A nanobody against a NIPSNAP family protein, mutant by mutant

The surface covered by this nanobody was a stretch of helix and the neighboring strands, where charged side chains lay among hydrophobic ones. It belonged to a NIPSNAP family containing protein from Desulfosarcina ovata. Every structure and every verdict on binding here came from computation, and nothing was measured.

The target sequence: MITCYLRYVIDPYKIDQFEEYAKMWIPLVNKFEGTHHGYWLPYEGANNIAIALFSFPSLKAYEEYRMKIAQDEDCQKAFKFKEETRCIKSIERSFMKPLLE

The starting nanobody: EVQLVESGGGLVQPGGSLRLSCAASDYTFGIIAMGWYRQAPGKGREFVAAISSSGSILYADSVKGRFTISRDNSKNTVYLQMNSLRAEDTAVYYCAADVMRGSLDPYWGQGTQVTVSS

Computed backbone of the complex, before any changes:
């Protein structure tokens, strides 16, 4: 099992648009054999940093997910929403091994 | 950072064939997948085919059976063999790469024109 960590730098004036974007991805990750663990949004501290965690059974499963979302109509709507709102300034992607026990 | 250079486009008659190439260079991190998109005039960019670093392959329904994607790992190059070309395949074809670290947005090549016309 491998965990993908996403760190978002968001536009603090567009938090609502970012929340709408995030809600699209929870079921979409799950649709393609992923497990979405949720989003963490600004609360107290930096007003422009959010994170997400989601896991796949293997790096191969993650690679297949990345290819499949490229042609999926619902994922394309999410990509278009991101482009049109510009709520996200940058995303950093990291891969981690979970330690659950 | 990652540089993608496409080649192999051109003018071809219906029923003909072309082979596109995309070479990746200047990358520090592993490539997750490479693939091809196309954009016809006045249309949105459309997925064509992709191949992952583990060898998994995906095609758009519109090109299955006519197009074959492959790669040469020794050169980090992907190929798109396009057979039985039709007028509707006319587009600018863009190479794309998804890399292990960095932005979620793919890196894009500059594109190569494919024109299918008698």
């Amino acid at each position: 099992m491998i965990t993908c960590y996403l760190r978002y730098v968001i536009d603090p004036y567009k938090i609502d648009q970012f929340e709408e974007y995030a809600k699209m991805w929870i079921p979409l990750v799950n649709k393609f054999e992923g497990t979405h663990h949720g989003y963490w949004l600004p609360y107290e501290g930096a007003n422009n940093i959010a994170i997400a965690l989601f896991s796949f059974p293997s790096l191969k499963a993650y690679e297949e997910y990345r290819m499949k979302i490229a042609q999926d109509e619902d994922c394309q709507k999410a990509f278009k929403f991101k482009e049109e709102t510009r709520c996200i300034k940058s995303i950093e992607r990291s891969f981690m091994k979970p330690l659950l026990e | 950072e990652v540089q993608l250079v496409e080649s192999g486009g051109g003018l071809v008659q219906p029923g003909g064939s072309l082979r596109l190439s995309c070479a990746a260079s200047d990358y520090t991190f592993g490539i997750i997948a490479m693939g091809w998109y196309r954009q016809a005039p006045g249309k949105g960019r459309e997925f064509v085919a992709a191949i992952s670093s583990s060898g998994s392959i995906l095609y758009a329904d519109s090109v299955k059976g006519r197009f074959t994607i492959s790669r040469d790992n020794s050169k980090n190059t992907v190929y798109l063999q396009m057979n039985s070309l039709r007028a509707e395949d006319t587009a600018v074809y863009y190479c794309a790469a998804d890399v292990m670290r960095g932005s979620l947005d793919p890196y894009w090549g500059q594109g190569t024109q494919v024109t299918v016309s008698s």

Numbering runs sequentially along each chain, without an antibody scheme. CDR1 and CDR2 lay against the target's helical face around E63 and M67, while CDR3 reached the strands around R93. Each mutant was built on the current lead and compared with it.

The first mutant was S52T, in CDR2, where the serine rested against the target's E63 and M67. The mutation was predicted to be harmless but no help, and was not kept. Threonine touched the same residues, so its extra methyl group apparently added little.

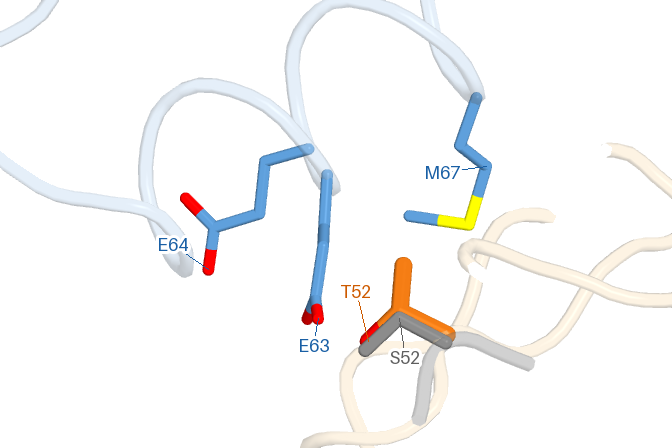
S52T beside the target's E63, E64 and M67, with the old side chain gray, the new one orange and target residues blue. Only one of the repeated predictions is pictured each time, with dashes for its possible hydrogen bonds; the discussion ignores those that don't recur across predictions.

Next came I32Y, S53N, R101Y and S103W together. In CDR1, I32 had leaned on the target's Y62 and E63; S53 had hydrogen-bonded to E63, and the two CDR3 residues had only grazed the strands. This mutant was predicted to bind far more weakly. The model could not place it reliably, so no single mutation could be blamed.

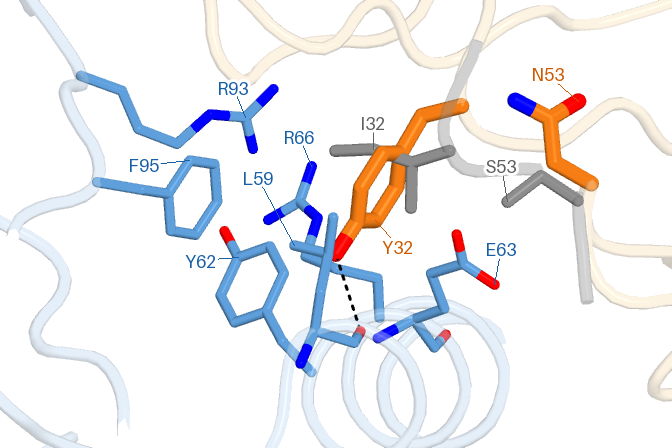
I32Y and S53N with the target's Y62, E63, R66 and R93.

G102L replaced a CDR3 glycine whose backbone hydrogen-bonded to the backbone of the target's R93. It was predicted to weaken binding. No dependable structure emerged, leaving the cause open.

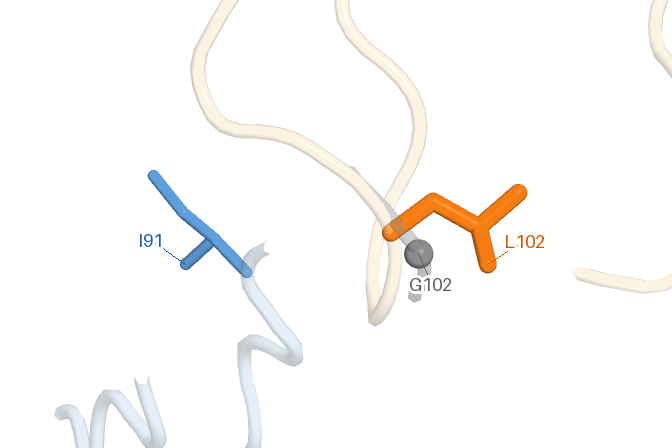
G102L near the target's I91.

S56P changed a CDR2 serine that lay against the target's E64 and hydrogen-bonded to it. The prediction was a severely destabilized complex, with no trustworthy binding geometry. Proline has no hydroxyl and restricts the backbone, and either could have mattered.

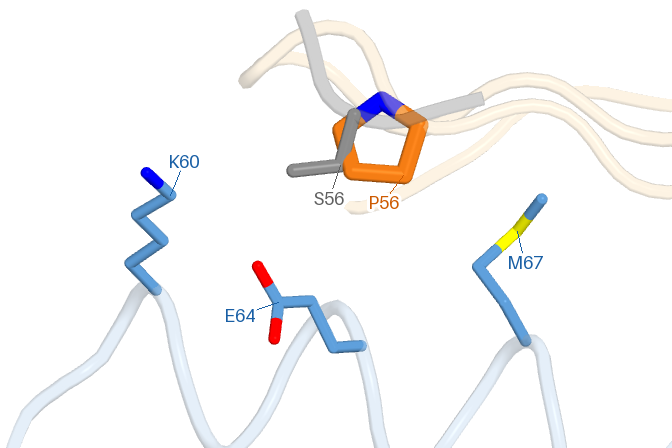
S56P with the target's K60, E64 and M67.

A33F enlarged a CDR1 alanine that touched the target's M67. This was predicted to strengthen binding, and the mutant became the current lead. The phenylalanine kept M67 and also reached R66, probably covering more of the methionine and the arginine's hydrocarbon stem than a methyl group could.

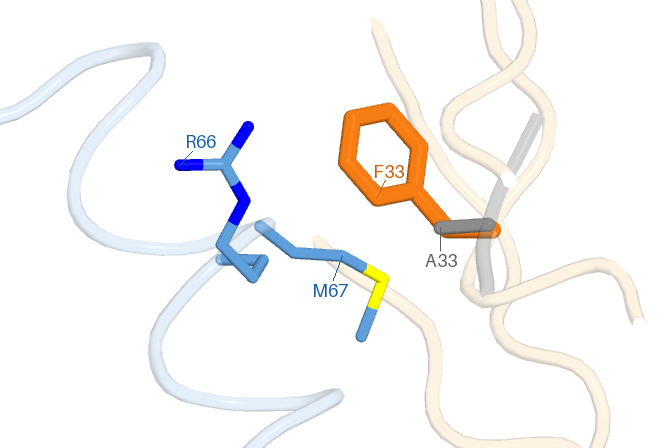
A33F with the target's R66 and M67.

G102K returned to the glycine that paired with the backbone of the target's R93. Predicted binding was essentially unchanged, and glycine stayed. Lysine preserved the backbone bond and lay against the target's E92, so there seemed to be room for a side chain but no reward for this one.

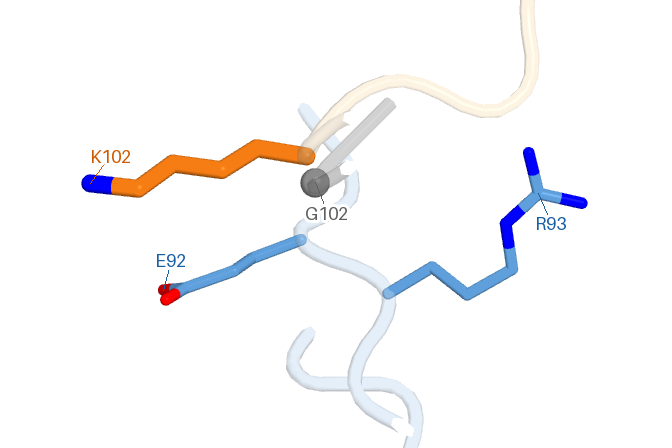
G102K with the target's E92 and R93.

M100Y altered a CDR3 methionine nestled against the target's L59 and F95. The mutant was predicted to bind more tightly and took over as the current lead. Tyrosine retained both contacts and also touched and hydrogen-bonded to E63, although the binder's I32 lost touch with Y62. A ring tipped with a hydroxyl plausibly suited a hydrophobic patch bordered by an acid.

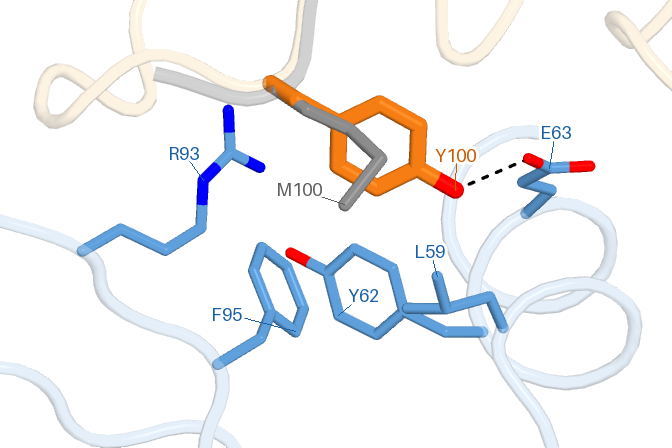
M100Y with the target's L59, E63 and F95.

D98N removed the charge from a CDR3 aspartate that formed salt bridges with the target's R66 and R93. It was predicted to be very harmful. Asparagine barely reached R66, and CDR2 lost several contacts, though new backbone hydrogen bonds appeared elsewhere. Since the two side chains are nearly the same size, the missing charge was the likely cause.

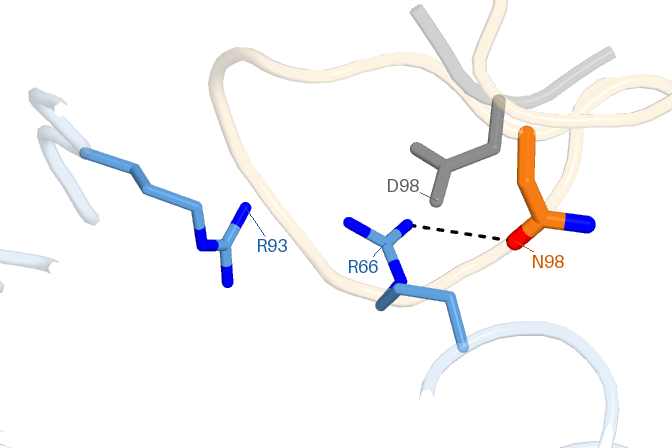
D98N with the target's R66 and R93.

The next mutant combined S53G, L58E, R101G and L104M. In CDR2, S53 had hydrogen-bonded to the target's E63, and L58 had rested on M67 and K68. In CDR3, R101 had made a backbone hydrogen bond to R93, while L104 had sat against L6, I91 and R93 with a backbone bond to R66. The set was predicted to stabilize the complex, and all four were carried forward.

G53 and G101 had little or no contact with the target, and E58 kept the leucine's partners. M104 added packing against R66 and paired its backbone with I91. Elsewhere, the binder's I32 regained Y62 and S54 gained a backbone bond to E63. The glycines may have let the loops settle, but no mutation could be credited alone.

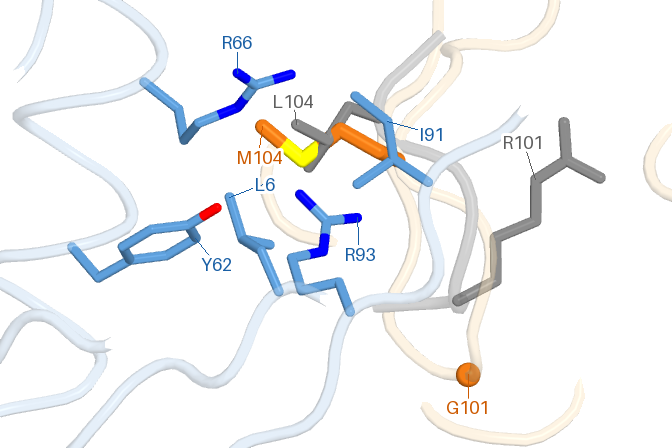
L104M and R101G with the target's L6, R66, I91 and R93.

I31V, F33L, G102L and S103T followed. I31 had only brushed the target's E63, F33 had covered R66 and M67, and both G102 and S103 had made backbone bonds to R93. Predicted binding weakened sharply. V31 still brushed E63, L33 kept the same partners, and L102 held its backbone bond while touching E92. T103 lost its bond, however, and contacts with E64, K68 and R66 slipped elsewhere, so the damage may have been spread out.

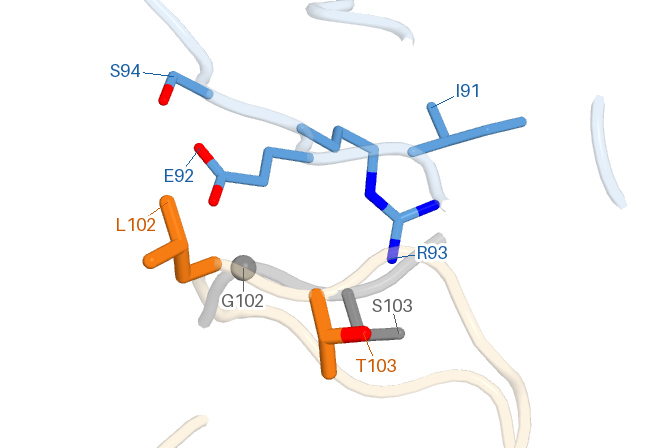
G102L and S103T with the target's I91, E92 and R93.

D98N was then tried on the current lead, where the aspartate still bridged the target's R66 and R93. It was predicted to destabilize the complex, though less drastically than before. This time asparagine hydrogen-bonded to both arginines, while the binder's M104 lost its packing on R66. Neutral hydrogen bonds seemed a poor substitute for charge pairing.

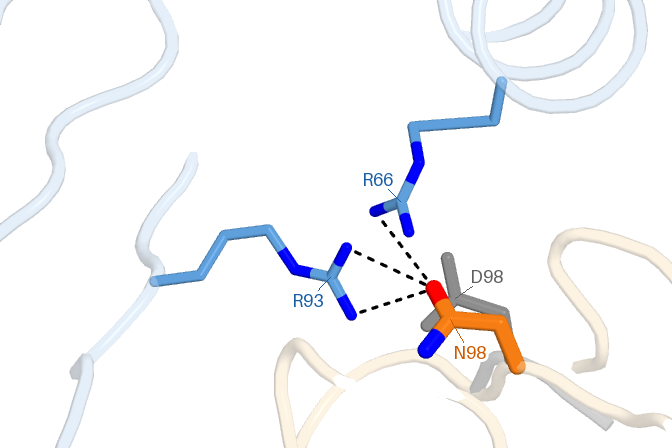
D98N with the target's R66 and R93.

M104L reverted the methionine that lay against the target's L6, R66, I91 and R93. The reversion was predicted to be harmless, without any gain, so methionine remained. Leucine touched the same residues and traded the backbone bond with I91 for one to R66. Either hydrophobic side chain appeared to fit.

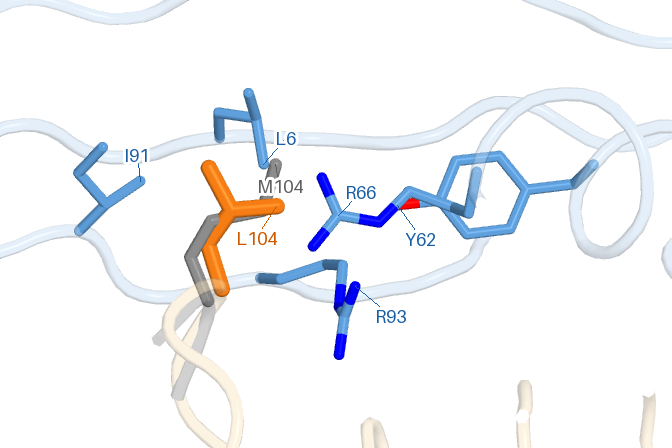
M104L with the target's L6, R66, I91 and R93.

Another mutant carried G53S, E58L, Y100L and S103R. G53 had barely met the target's E63, E58 had rested on M67 and K68, Y100 had engaged L59, E63 and F95, and S103 had made a backbone bond to R93. The combination was predicted to bind much more weakly. S53 bonded to E63 as the binder's S54 lost its backbone bond there, and L58 and R103 kept the existing contacts. L100 retained only F95, making it a plausible but unproven culprit.

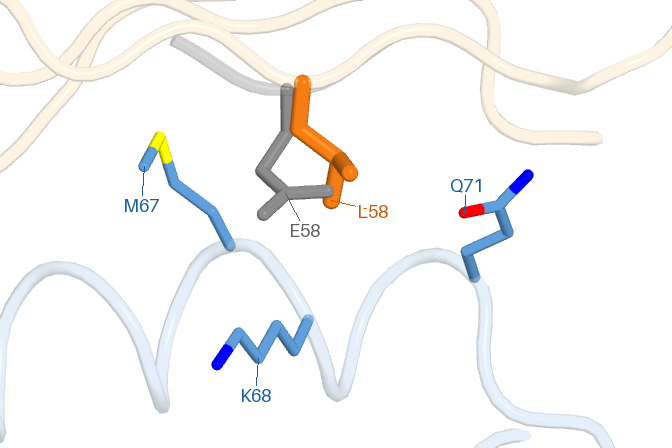
E58L with the target's M67, K68 and Q71.

I32L, G53R, Y100F and D105S came next. I32 had touched the target's Y62, E63 and R66, G53 had skimmed E63, Y100 had spanned L59, E63 and F95, and D105 in CDR3 had formed a salt bridge with K82. Together they were predicted to be highly harmful. The tyrosine hydroxyl and the aspartate's charge were both gone, but without a reliable structure their roles could not be judged.

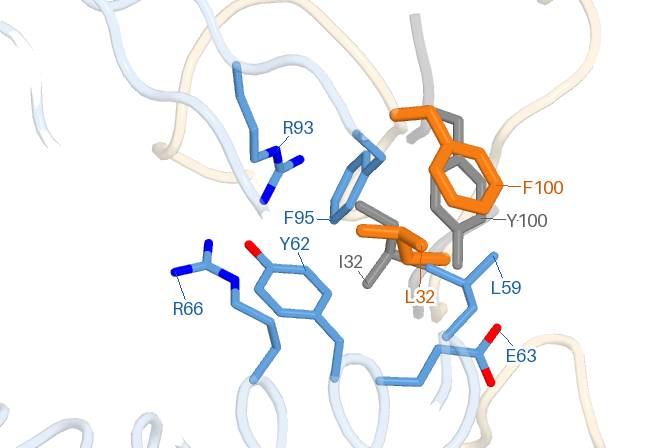
I32L and Y100F with the target's L59, Y62, E63, R66 and F95.

I32S, S56R, I57R and Y100W were also made together. I32 and Y100 had the contacts just described, S56 had bonded to the target's E64, and I57 had hardly touched M67. The complex was predicted to be greatly destabilized. S32 kept only E63, and R57 found no steady partner. R56 formed a salt bridge with E64 but sat near the like-charged K68. W100 added Y62 yet lost the hydrogen bond to E63. The binder's S54 also lost its hold on K60 and E63, a loss that a new backbone bond from G53 apparently could not offset.

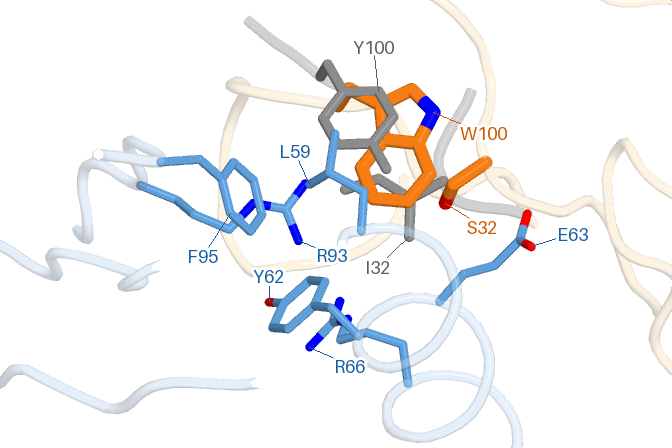
Y100W and I32S with the target's L59, Y62, E63, R66 and F95.

S56Y changed only the serine that bonded to the target's E64. Weaker binding was predicted. Tyrosine lay against E64 and M67 without the hydrogen bond, and the binder's S54 and E58 lost contact with K60 and K68, respectively. With the proline and arginine results, this suggested that the spot favored a small hydrogen-bond donor.

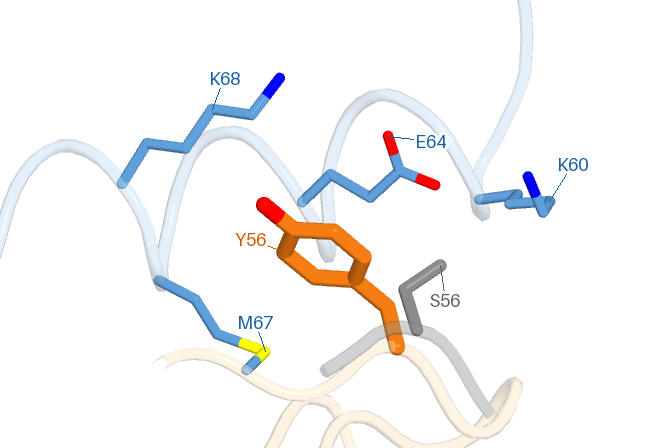
S56Y with the target's K60, E64, M67 and K68.

E58L, by itself, reverted the glutamate resting on the target's M67 and K68. Predicted binding held steady, and glutamate stayed. Leucine touched the same residues, suggesting that packing mattered more here than charge.

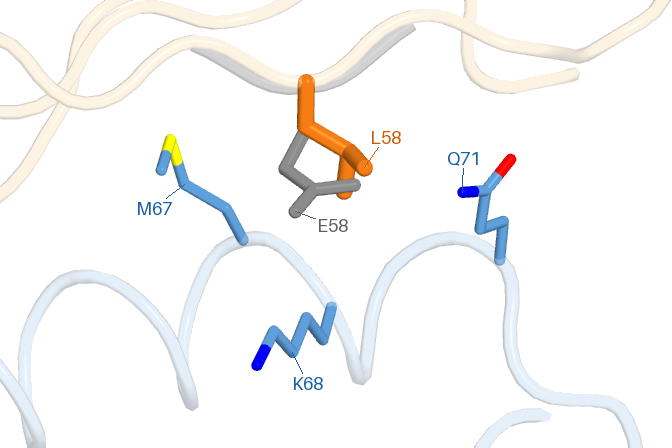
E58L with the target's M67, K68 and Q71.

G53D put an acid in place of the glycine at the edge of the target's E63. The mutation was predicted to be harmful. Aspartate sat close to E63 and probably repelled it, while the binder's I32 lost Y62 and M104 lost its backbone pairing with I91.

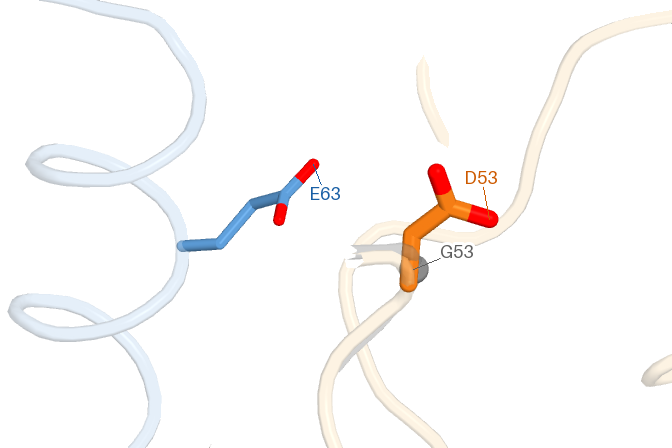
G53D beside the target's E63.

The best design overall carried A33F, S53G, L58E, M100Y, R101G and L104M. It was predicted to bind far more tightly than the start, with a confidently modelled interface.

Its sequence: EVQLVESGGGLVQPGGSLRLSCAASDYTFGIIFMGWYRQAPGKGREFVAAISGSGSIEYADSVKGRFTISRDNSKNTVYLQMNSLRAEDTAVYYCAADVYGGSMDPYWGQGTQVTVSS

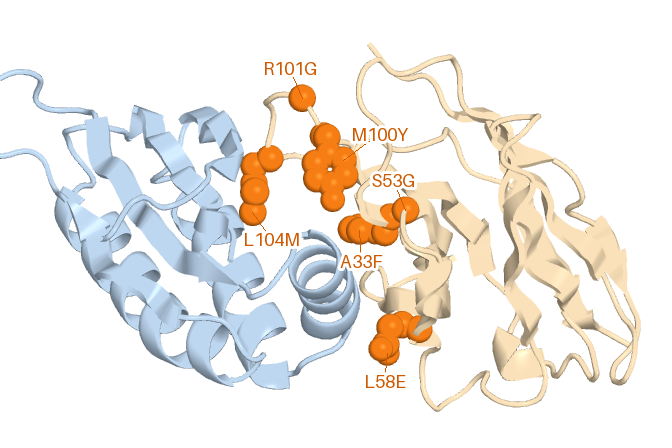
The final complex, with the target pale blue, the binder pale orange and side chains that differ from the start as orange spheres.

The predictions favored a binder with an acid at position 98 to pair with the target's R66 and R93, phenylalanine at 33 over R66 and M67, and tyrosine at 100 to cover L59 and F95 while bonding to E63. They favored a small serine at 56 facing E64, and accepted methionine or leucine at 104 and glutamate or leucine at 58. The modelled interface also included the binder's I32 against Y62, S54 bonded to E63, D105 paired with K82, and CDR3 backbone bonds to R93, though the value of these was never isolated. The predictions argued against neutralizing position 98, putting proline or a bulky residue at 56, and placing a negative charge at 53 beside the target's E63.